# Side-chain changes in a minibinder against a DUF4376 domain-containing protein

The target is a DUF4376 domain-containing protein, and the sequence used here may be a single domain of it.

Target sequence: MGLAQIDLRLLAVGYDKLTLSEKNQLISKVAGNYGVPINKVSDEVILQYHKDAKVYSLETRYKIVILGGFTASNGNFYGTSAEDQLNLVAQKLELVENPSISEVKWKVKDKGLVTHSREEWLQVYKEGYEFKYGKIMELDSIKQKIAEATTHDELVALPSE

The site is a mostly helical surface that mixes aliphatic and aromatic side chains with lysines and glutamates. The binder has 65 residues and faces this surface with two helices.

Starting binder: SSYYKALNKMLFKIMGLADKAENSDDPEEKKALLAEAREVAESYKEVLVPYKREAALELYEEQAQ

Predicted complex (target, then binder):
Amino acid sequence: MGLAQIDLRLLAVGYDKLTLSEKNQLISKVAGNYGVPINKVSDEVILQYHKDAKVYSLETRYKIVILGGFTASNGNFYGTSAEDQLNLVAQKLELVENPSISEVKWKVKDKGLVTHSREEWLQVYKEGYEFKYGKIMELDSIKQKIAEATTHDELVALPSE
Amino acid sequence: SSYYKALNKMLFKIMGLADKAENSDDPEEKKALLAEAREVAESYKEVLVPYKREAALELYEEQAQ
């Protein structure tokens, strides 16, 4: 499921700035989505829909960013796909279990497999965790502000990217 | 979606166990924590297999920009 064009308009300008035709289109969509009659789509229901659309948009964008990789302090770019994250955790477990492992060969974008010292690889792992956790915490902070919003203008003003 | 949420829950659980094991001064506690972390990882491999196939299509679509 993706955001329709009317959802993008709502997110960009807010309900009050939609044309009458756009408002009618949105009301019909909201009624269908929430399973209520069109005449029961109140201002409060529309505001909640705006919140839900905003959360969906933000969650989608943060997921893309988190899965898109990161640049570590050593200057290398590391992938963070779902498979990459599973492999990162598996390698961390191996290193914790086996203190004698002194090097890790790991894929670096545009460099292939690069030999890292144990210490350098553990730093990359830590920075990958901090990258992901930082993005999740940023998202959660914005979601709290979305939940507290009482106007469409507040929702438009909150970060969308 | 549900794959991404399941993945995150599993990864954070394993990372927490790995951190506790790394910081433990008790060899038996460390061994138990690492065994638990591996067990979590193995059980989620089976649970995540169907989600991983669906998510691969979603990831390709979401990364198109």

At the start, binder helix 1 lays Leu7, Met10, Leu11 and Ile14 along a strip formed by target Ala82, Gln85, Leu86, Val89 and Leu93. Binder Phe12 and Met15 reach the region around target Tyr129. Salt bridges join binder Glu22 to target Lys92, binder Arg38 to target Glu97, and binder Glu58 and Glu62 to target Lys63.

All structures and binding outcomes here are computed, with no affinity measurements behind them. Each mutant is made from, and compared with, the best design so far, called the incumbent.

## Lys20Gln/Ala37Gly

Lys20Gln/Ala37Gly scores above the starting design. Binder position 20, in helix 1, has no lasting contact with the target as either lysine or glutamine. In helix 2, Ala37 rests against target Leu93, whereas glycine only grazes it. Elsewhere, binder Ala18 now meets that leucine, and binder Glu62 gains a hydrogen bond to target Thr60.

Removing the methyl group may let the target leucine settle closer to helix 1, although neither change is tested alone. Both are carried forward in the new incumbent.

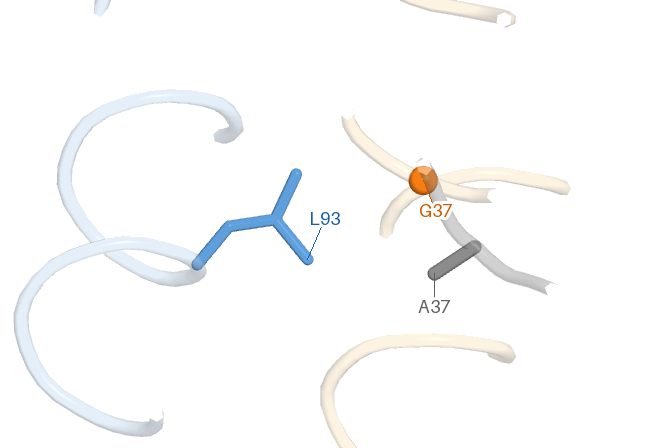
Ala37Gly beside target Leu93, with the old side chain in gray, the new one in orange and the target residue in blue. Here and below, any dashes link polar atoms that lie close in one sampled model; the text goes by what most predictions agree on, which may be fewer bonds.

## Glu22Arg/Gln65Tyr

With Glu22Arg/Gln65Tyr, computed binding goes down sharply. In the incumbent, Glu22 of helix 1 pairs with target Lys92 and leans on target Val96, while the binder's terminal Gln65 has no stable partner on the target.

The mutant cannot be placed reliably, so its contacts are unknown. Arginine would put a positive charge beside the target lysine, a plausible source of repulsion, but this pair cannot separate that from any effect of the tyrosine. Neither change is kept.

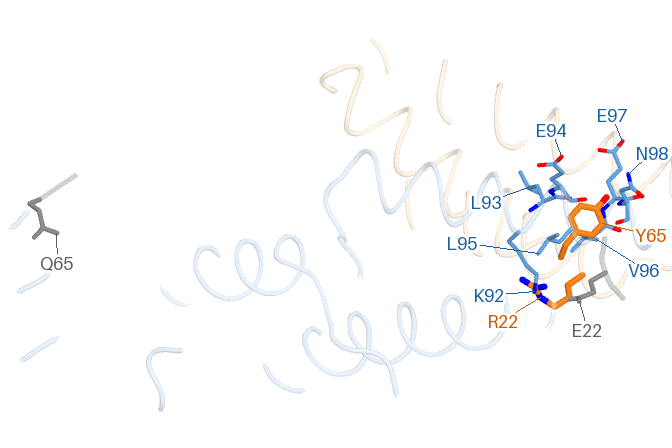
Glu22Arg/Gln65Tyr laid onto the earlier design's pose, with target residues Lys92 through Asn98.

## Met10Leu/Arg38Tyr

Met10Leu/Arg38Tyr is predicted to bind worse than the incumbent. At binder position 10 in helix 1, methionine and leucine both just brush target Leu86. In helix 2, Arg38 gives up its salt bridge to target Glu97. The tyrosine hydrogen-bonds to that glutamate instead and lies against both it and target Leu93. Binder Glu62 also loses its hydrogen bond and packing with target Thr60.

A neutral hydrogen bond with added packing may be a poor substitute for the charge pair, though the leucine could also contribute. The incumbent stays.

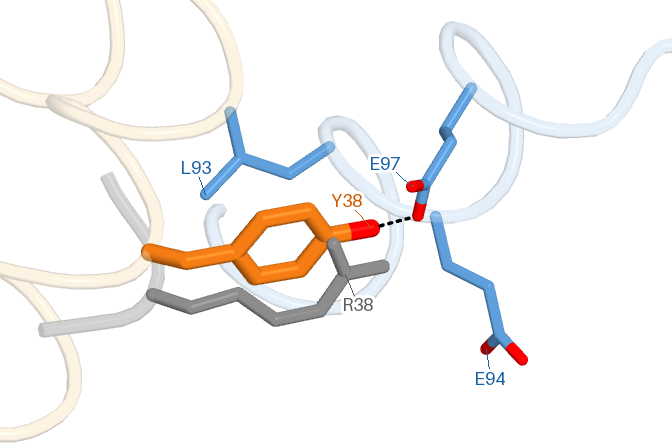
Arg38Tyr with target Leu93, Glu94 and Glu97.

## Leu11Pro/Ile14Tyr

Leu11Pro/Ile14Tyr scores far below the incumbent. Both positions belong to the hydrophobic face of binder helix 1, where Leu11 sits against target Gln85, Leu86 and Val89, and Ile14 against target Val89 and Leu93. No dependable bound structure emerges for the mutant.

Proline lacks the backbone amide hydrogen that a helix uses for hydrogen bonding, and tyrosine brings a large ring into a space that held isoleucine. Either could disrupt this face, and both changes are dropped.

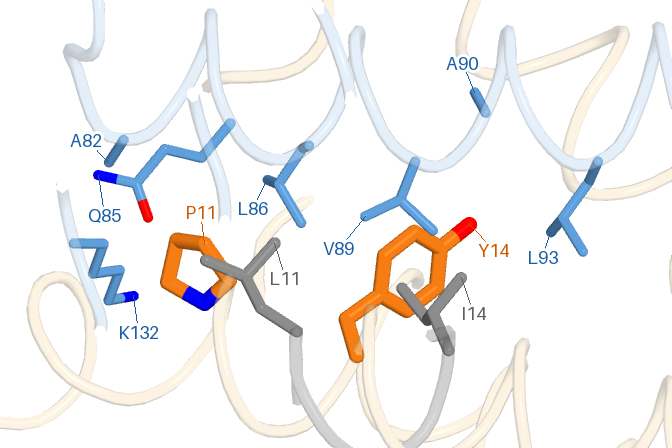
Leu11Pro/Ile14Tyr with target residues including Gln85, Leu86, Val89 and Leu93.

## Glu22Asn

Predicted binding is greatly reduced by Glu22Asn. The binder glutamate forms a salt bridge with target Lys92 and contacts target Val96, while with asparagine the binder's placement becomes uncertain.

This single change isolates position 22. Asparagine is neutral, so a large loss does not require charge repulsion. The likely cause is the missing negative charge, perhaps together with the shorter reach. Glu22 is retained.

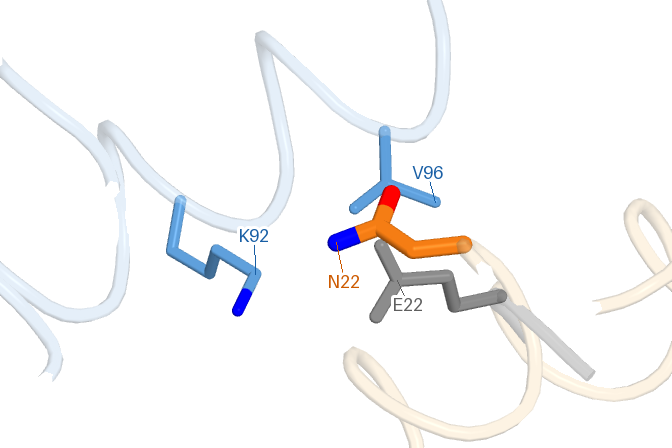
Glu22Asn with target Lys92 and Val96.

## Val40Thr

Val40Thr is superior to the incumbent by the score. This position in binder helix 2 has no persistent target contact before or after the change, which swaps a methyl for a hydroxyl on a side chain of similar shape. The contacts do not explain the gain.

Binder Glu62 loses its hydrogen bond and packing with target Thr60, as it does in Met10Leu/Arg38Tyr, which suggests that this interaction is dispensable. Thr40 joins Gln20 and Gly37 in the incumbent.

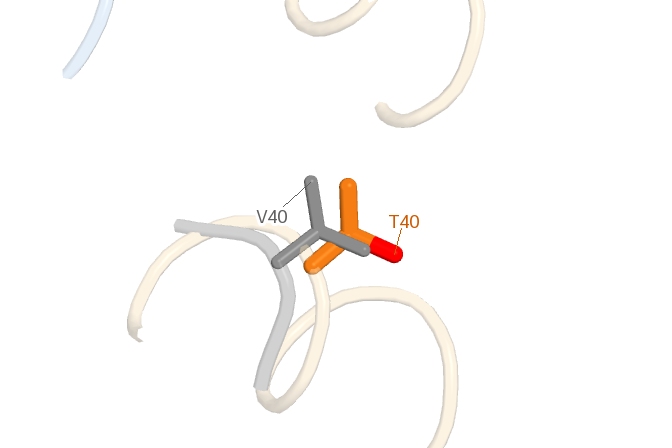
Val40Thr, with no target residue near enough to be drawn.

## Tyr44Ile

Computed binding goes up with Tyr44Ile. Both side chains reach from binder helix 2 to target Leu86, so the partner stays the same. Isoleucine is smaller and wholly aliphatic, and it may fit against the leucine more easily than a hydroxyl-bearing ring does. That is an inference about shape, since no new contact appears. The mutant becomes the incumbent.

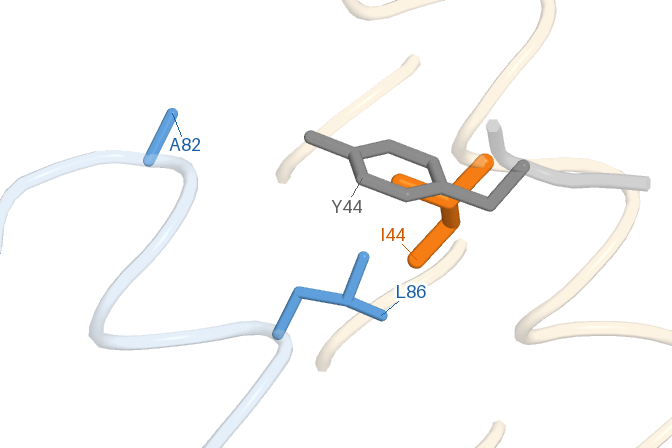
Tyr44Ile with target Ala82 and Leu86.

## Ala21Met/Gly37Ser

Ala21Met/Gly37Ser is predicted to bind much worse. In the incumbent, Ala21 of helix 1 lightly touches target Val96, and Gly37 of helix 2 lightly touches target Leu93. The mutant yields no trustworthy model of the complex.

Both changes add bulk near the target, so crowding is a reasonable guess. The starting design accommodates alanine at position 37, which casts some suspicion on the much larger methionine, but serine's hydroxyl could also be unwelcome beside a leucine. Neither change is adopted.

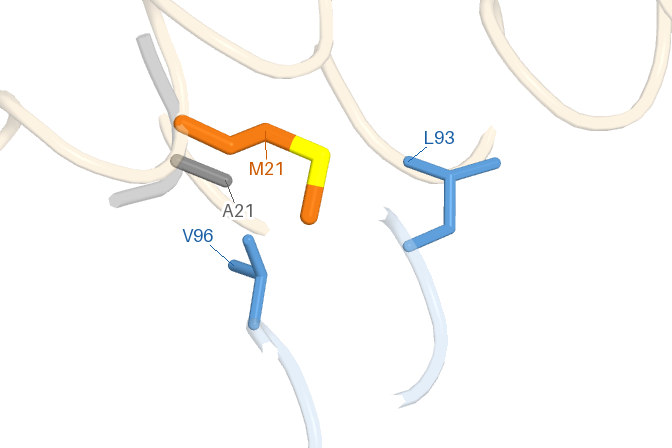
Ala21Met with target Leu93 and Val96.

## Glu61Gly

Glu61Gly leaves predicted binding essentially unchanged. Glu61, near the end of binder helix 2, makes only glancing contact with target Met1, and glycine loses even that. The side chain appears to contribute little, and glycine's tendency to loosen helices shows no clear cost here. The incumbent stands.

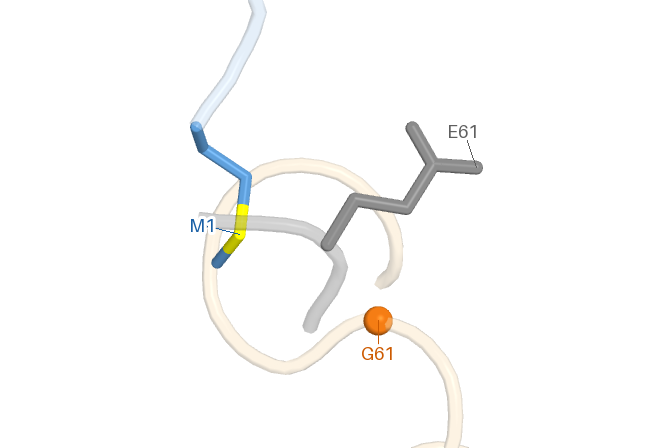
Glu61Gly with target Met1.

## Arg53Ile/Tyr60Arg

Arg53Ile/Tyr60Arg scores about level with the incumbent. Both positions lie in binder helix 2, and neither engages the target consistently with the old or the new residue. Removing one positive charge and adding another away from the contact surface seems to matter little, although opposing effects could cancel. The pair is not carried forward.

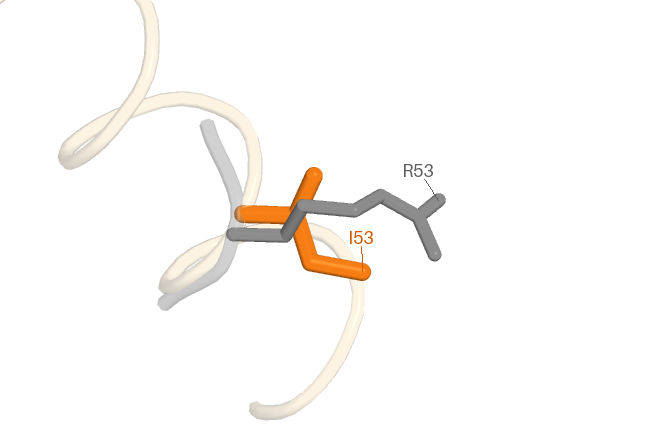
Arg53Ile, with no target residue close enough to appear.

## Tyr3Phe/Leu11Val

With Tyr3Phe/Leu11Val, computed binding holds roughly steady. Binder position 3, early in helix 1, has no regular target contact in either the incumbent or the mutant. Binder Leu11 lies against target Gln85 and Leu86, whereas the shorter valine only skims target Gln85, Val89 and Lys132.

New packing appears elsewhere, between binder Asn8 and target Lys132, binder Phe12 and target Tyr133, and binder Lys45 and target Leu86. These contacts may offset the looser fit at position 11. The incumbent keeps Tyr3 and Leu11.

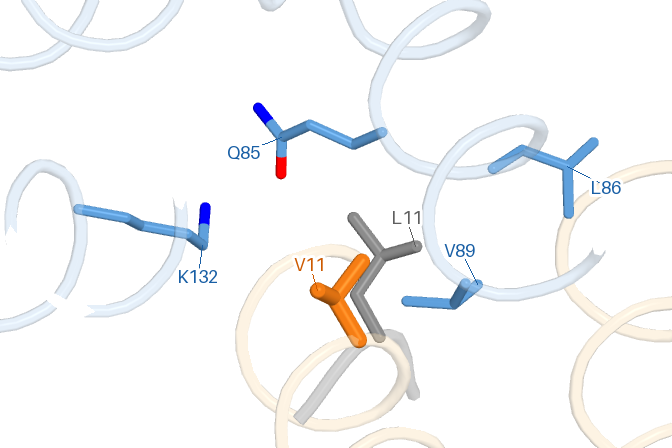
Leu11Val with target Gln85, Leu86, Val89 and Lys132.

## Glu61Leu

Glu61Leu is about equal to the incumbent by the score. Leucine settles against target Met1, which the binder glutamate hardly reaches. The two nonpolar side chains suit each other, but the methionine sits in a loop at the end of the target chain and may be too mobile to reward the contact. The change is not kept.

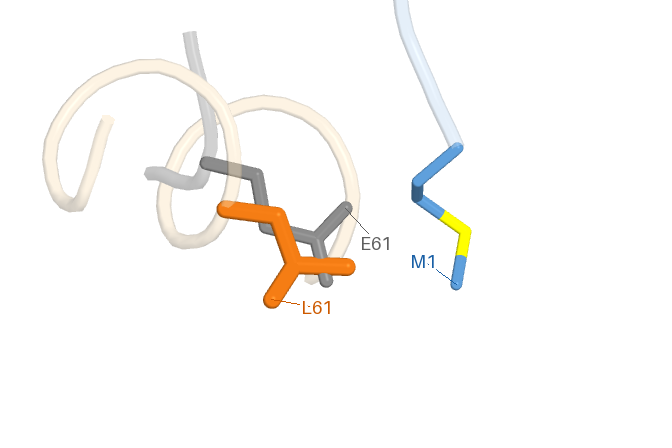
Glu61Leu with target Met1.

## Glu22Arg

Glu22Arg alone is far inferior by the score. Replacing the glutamate that pairs with target Lys92 and touches target Val96 again leaves the binder without a reliable bound position.

This change is therefore enough to cause a large loss without Gln65Tyr. Arginine has ample length but the opposite charge, so together with Glu22Asn it points to the lost charge pair as the common cause. The incumbent is unchanged.

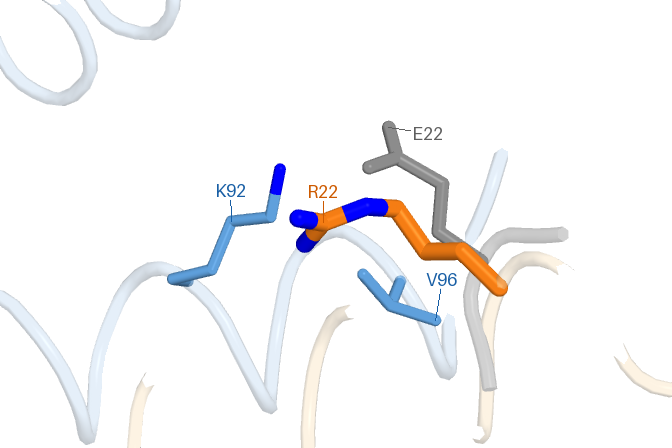
Glu22Arg laid onto the earlier design's pose, with target Lys92 and Val96.

## Lys52Asn

Lys52Asn is predicted to bind about as well as the incumbent. Lys52, in binder helix 2, lies alongside target Glu83 and forms a salt bridge with it. Asparagine replaces this with a hydrogen bond to the same glutamate.

A neutral polar partner seems sufficient here, unlike at binder position 22, so seeing a salt bridge in a model does not reveal how much it matters. Lys52 stays.

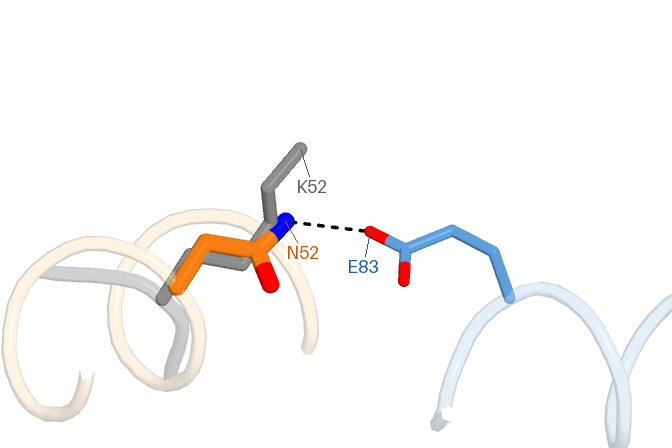
Lys52Asn with target Glu83.

## Glu22Leu

Computed binding goes down steeply with Glu22Leu. Leucine could in principle preserve the glutamate's contact with target Val96, but it cannot pair with target Lys92, and the mutant's placement is unresolved.

Positive, neutral polar and hydrophobic replacements now share the same outcome, which supports the inference that this binder position needs its carboxylate. The incumbent retains Glu22.

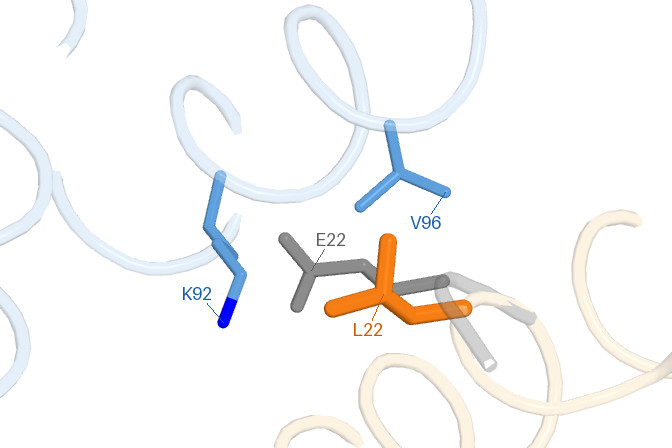
Glu22Leu with target Lys92 and Val96.

## Glu61Val

Predicted binding is about the same after Glu61Val. The binder glutamate's faint contact with target Met1 disappears, and valine finds no steady partner of its own. Glycine, leucine and valine all behave much like glutamate here, suggesting that the position is peripheral to the interface. The incumbent stays.

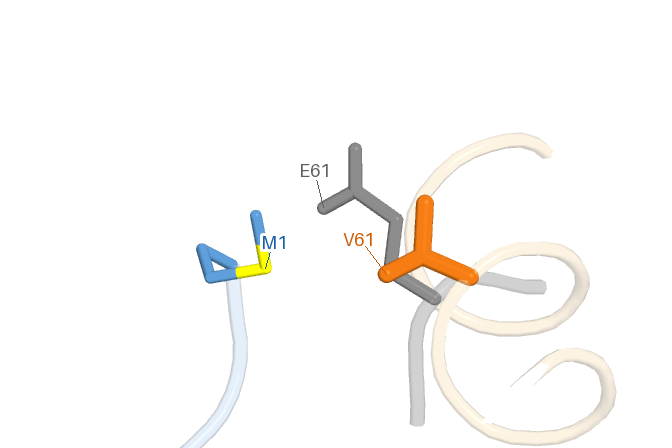
Glu61Val with target Met1.

## The final design

The best design overall is the incumbent established by Tyr44Ile, which carries Lys20Gln/Ala37Gly/Val40Thr/Tyr44Ile. It scores far above the start, and its interface is predicted with confidence.

Final binder: SSYYKALNKMLFKIMGLADQAENSDDPEEKKALLAEGRETAESIKEVLVPYKREAALELYEEQAQ

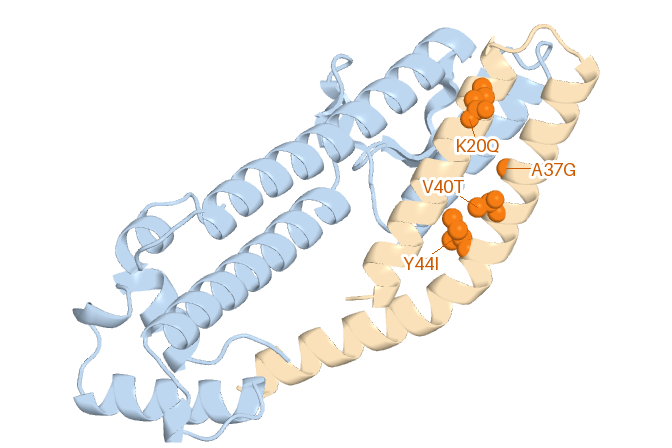
The whole final complex, with the target in pale blue, the binder in pale orange and the side chains that differ from the start as orange spheres.

## What the predictions favor

The clearest preference is for glutamate at binder position 22, opposite target Lys92. Arginine at position 38, opposite target Glu97, also looks worth keeping, though its only replacement comes in a double mutant. Binder position 52 accepts either lysine or asparagine against target Glu83.

The predictions also favor an intact hydrophobic face over target Leu86, Val89, Leu93 and Val96, supplied by binder Leu11, Ile14, Met15, Leu34 and Ile44. Isoleucine is preferred to tyrosine at position 44, and valine is tolerated at position 11 alongside Tyr3Phe. Small residues at binder positions 21 and 37 appear favorable, on evidence from paired changes. Threonine is preferred to valine at position 40 despite having no steady target contact.

Other parts of the modelled interface remain untested. These include binder Phe12 against target Tyr129, Lys132 and Ile136, the hydrogen bond from binder Asn8 to target Lys132, and binder Tyr4, Tyr51 and Glu58 around target Lys63.

The changes tried at binder positions 53, 60 and 61 offer no predicted gain. The main thing to avoid is losing the negative charge at position 22. The predictions also strongly disfavor proline at 11 combined with tyrosine at 14, and enlarging 21 and 37 together.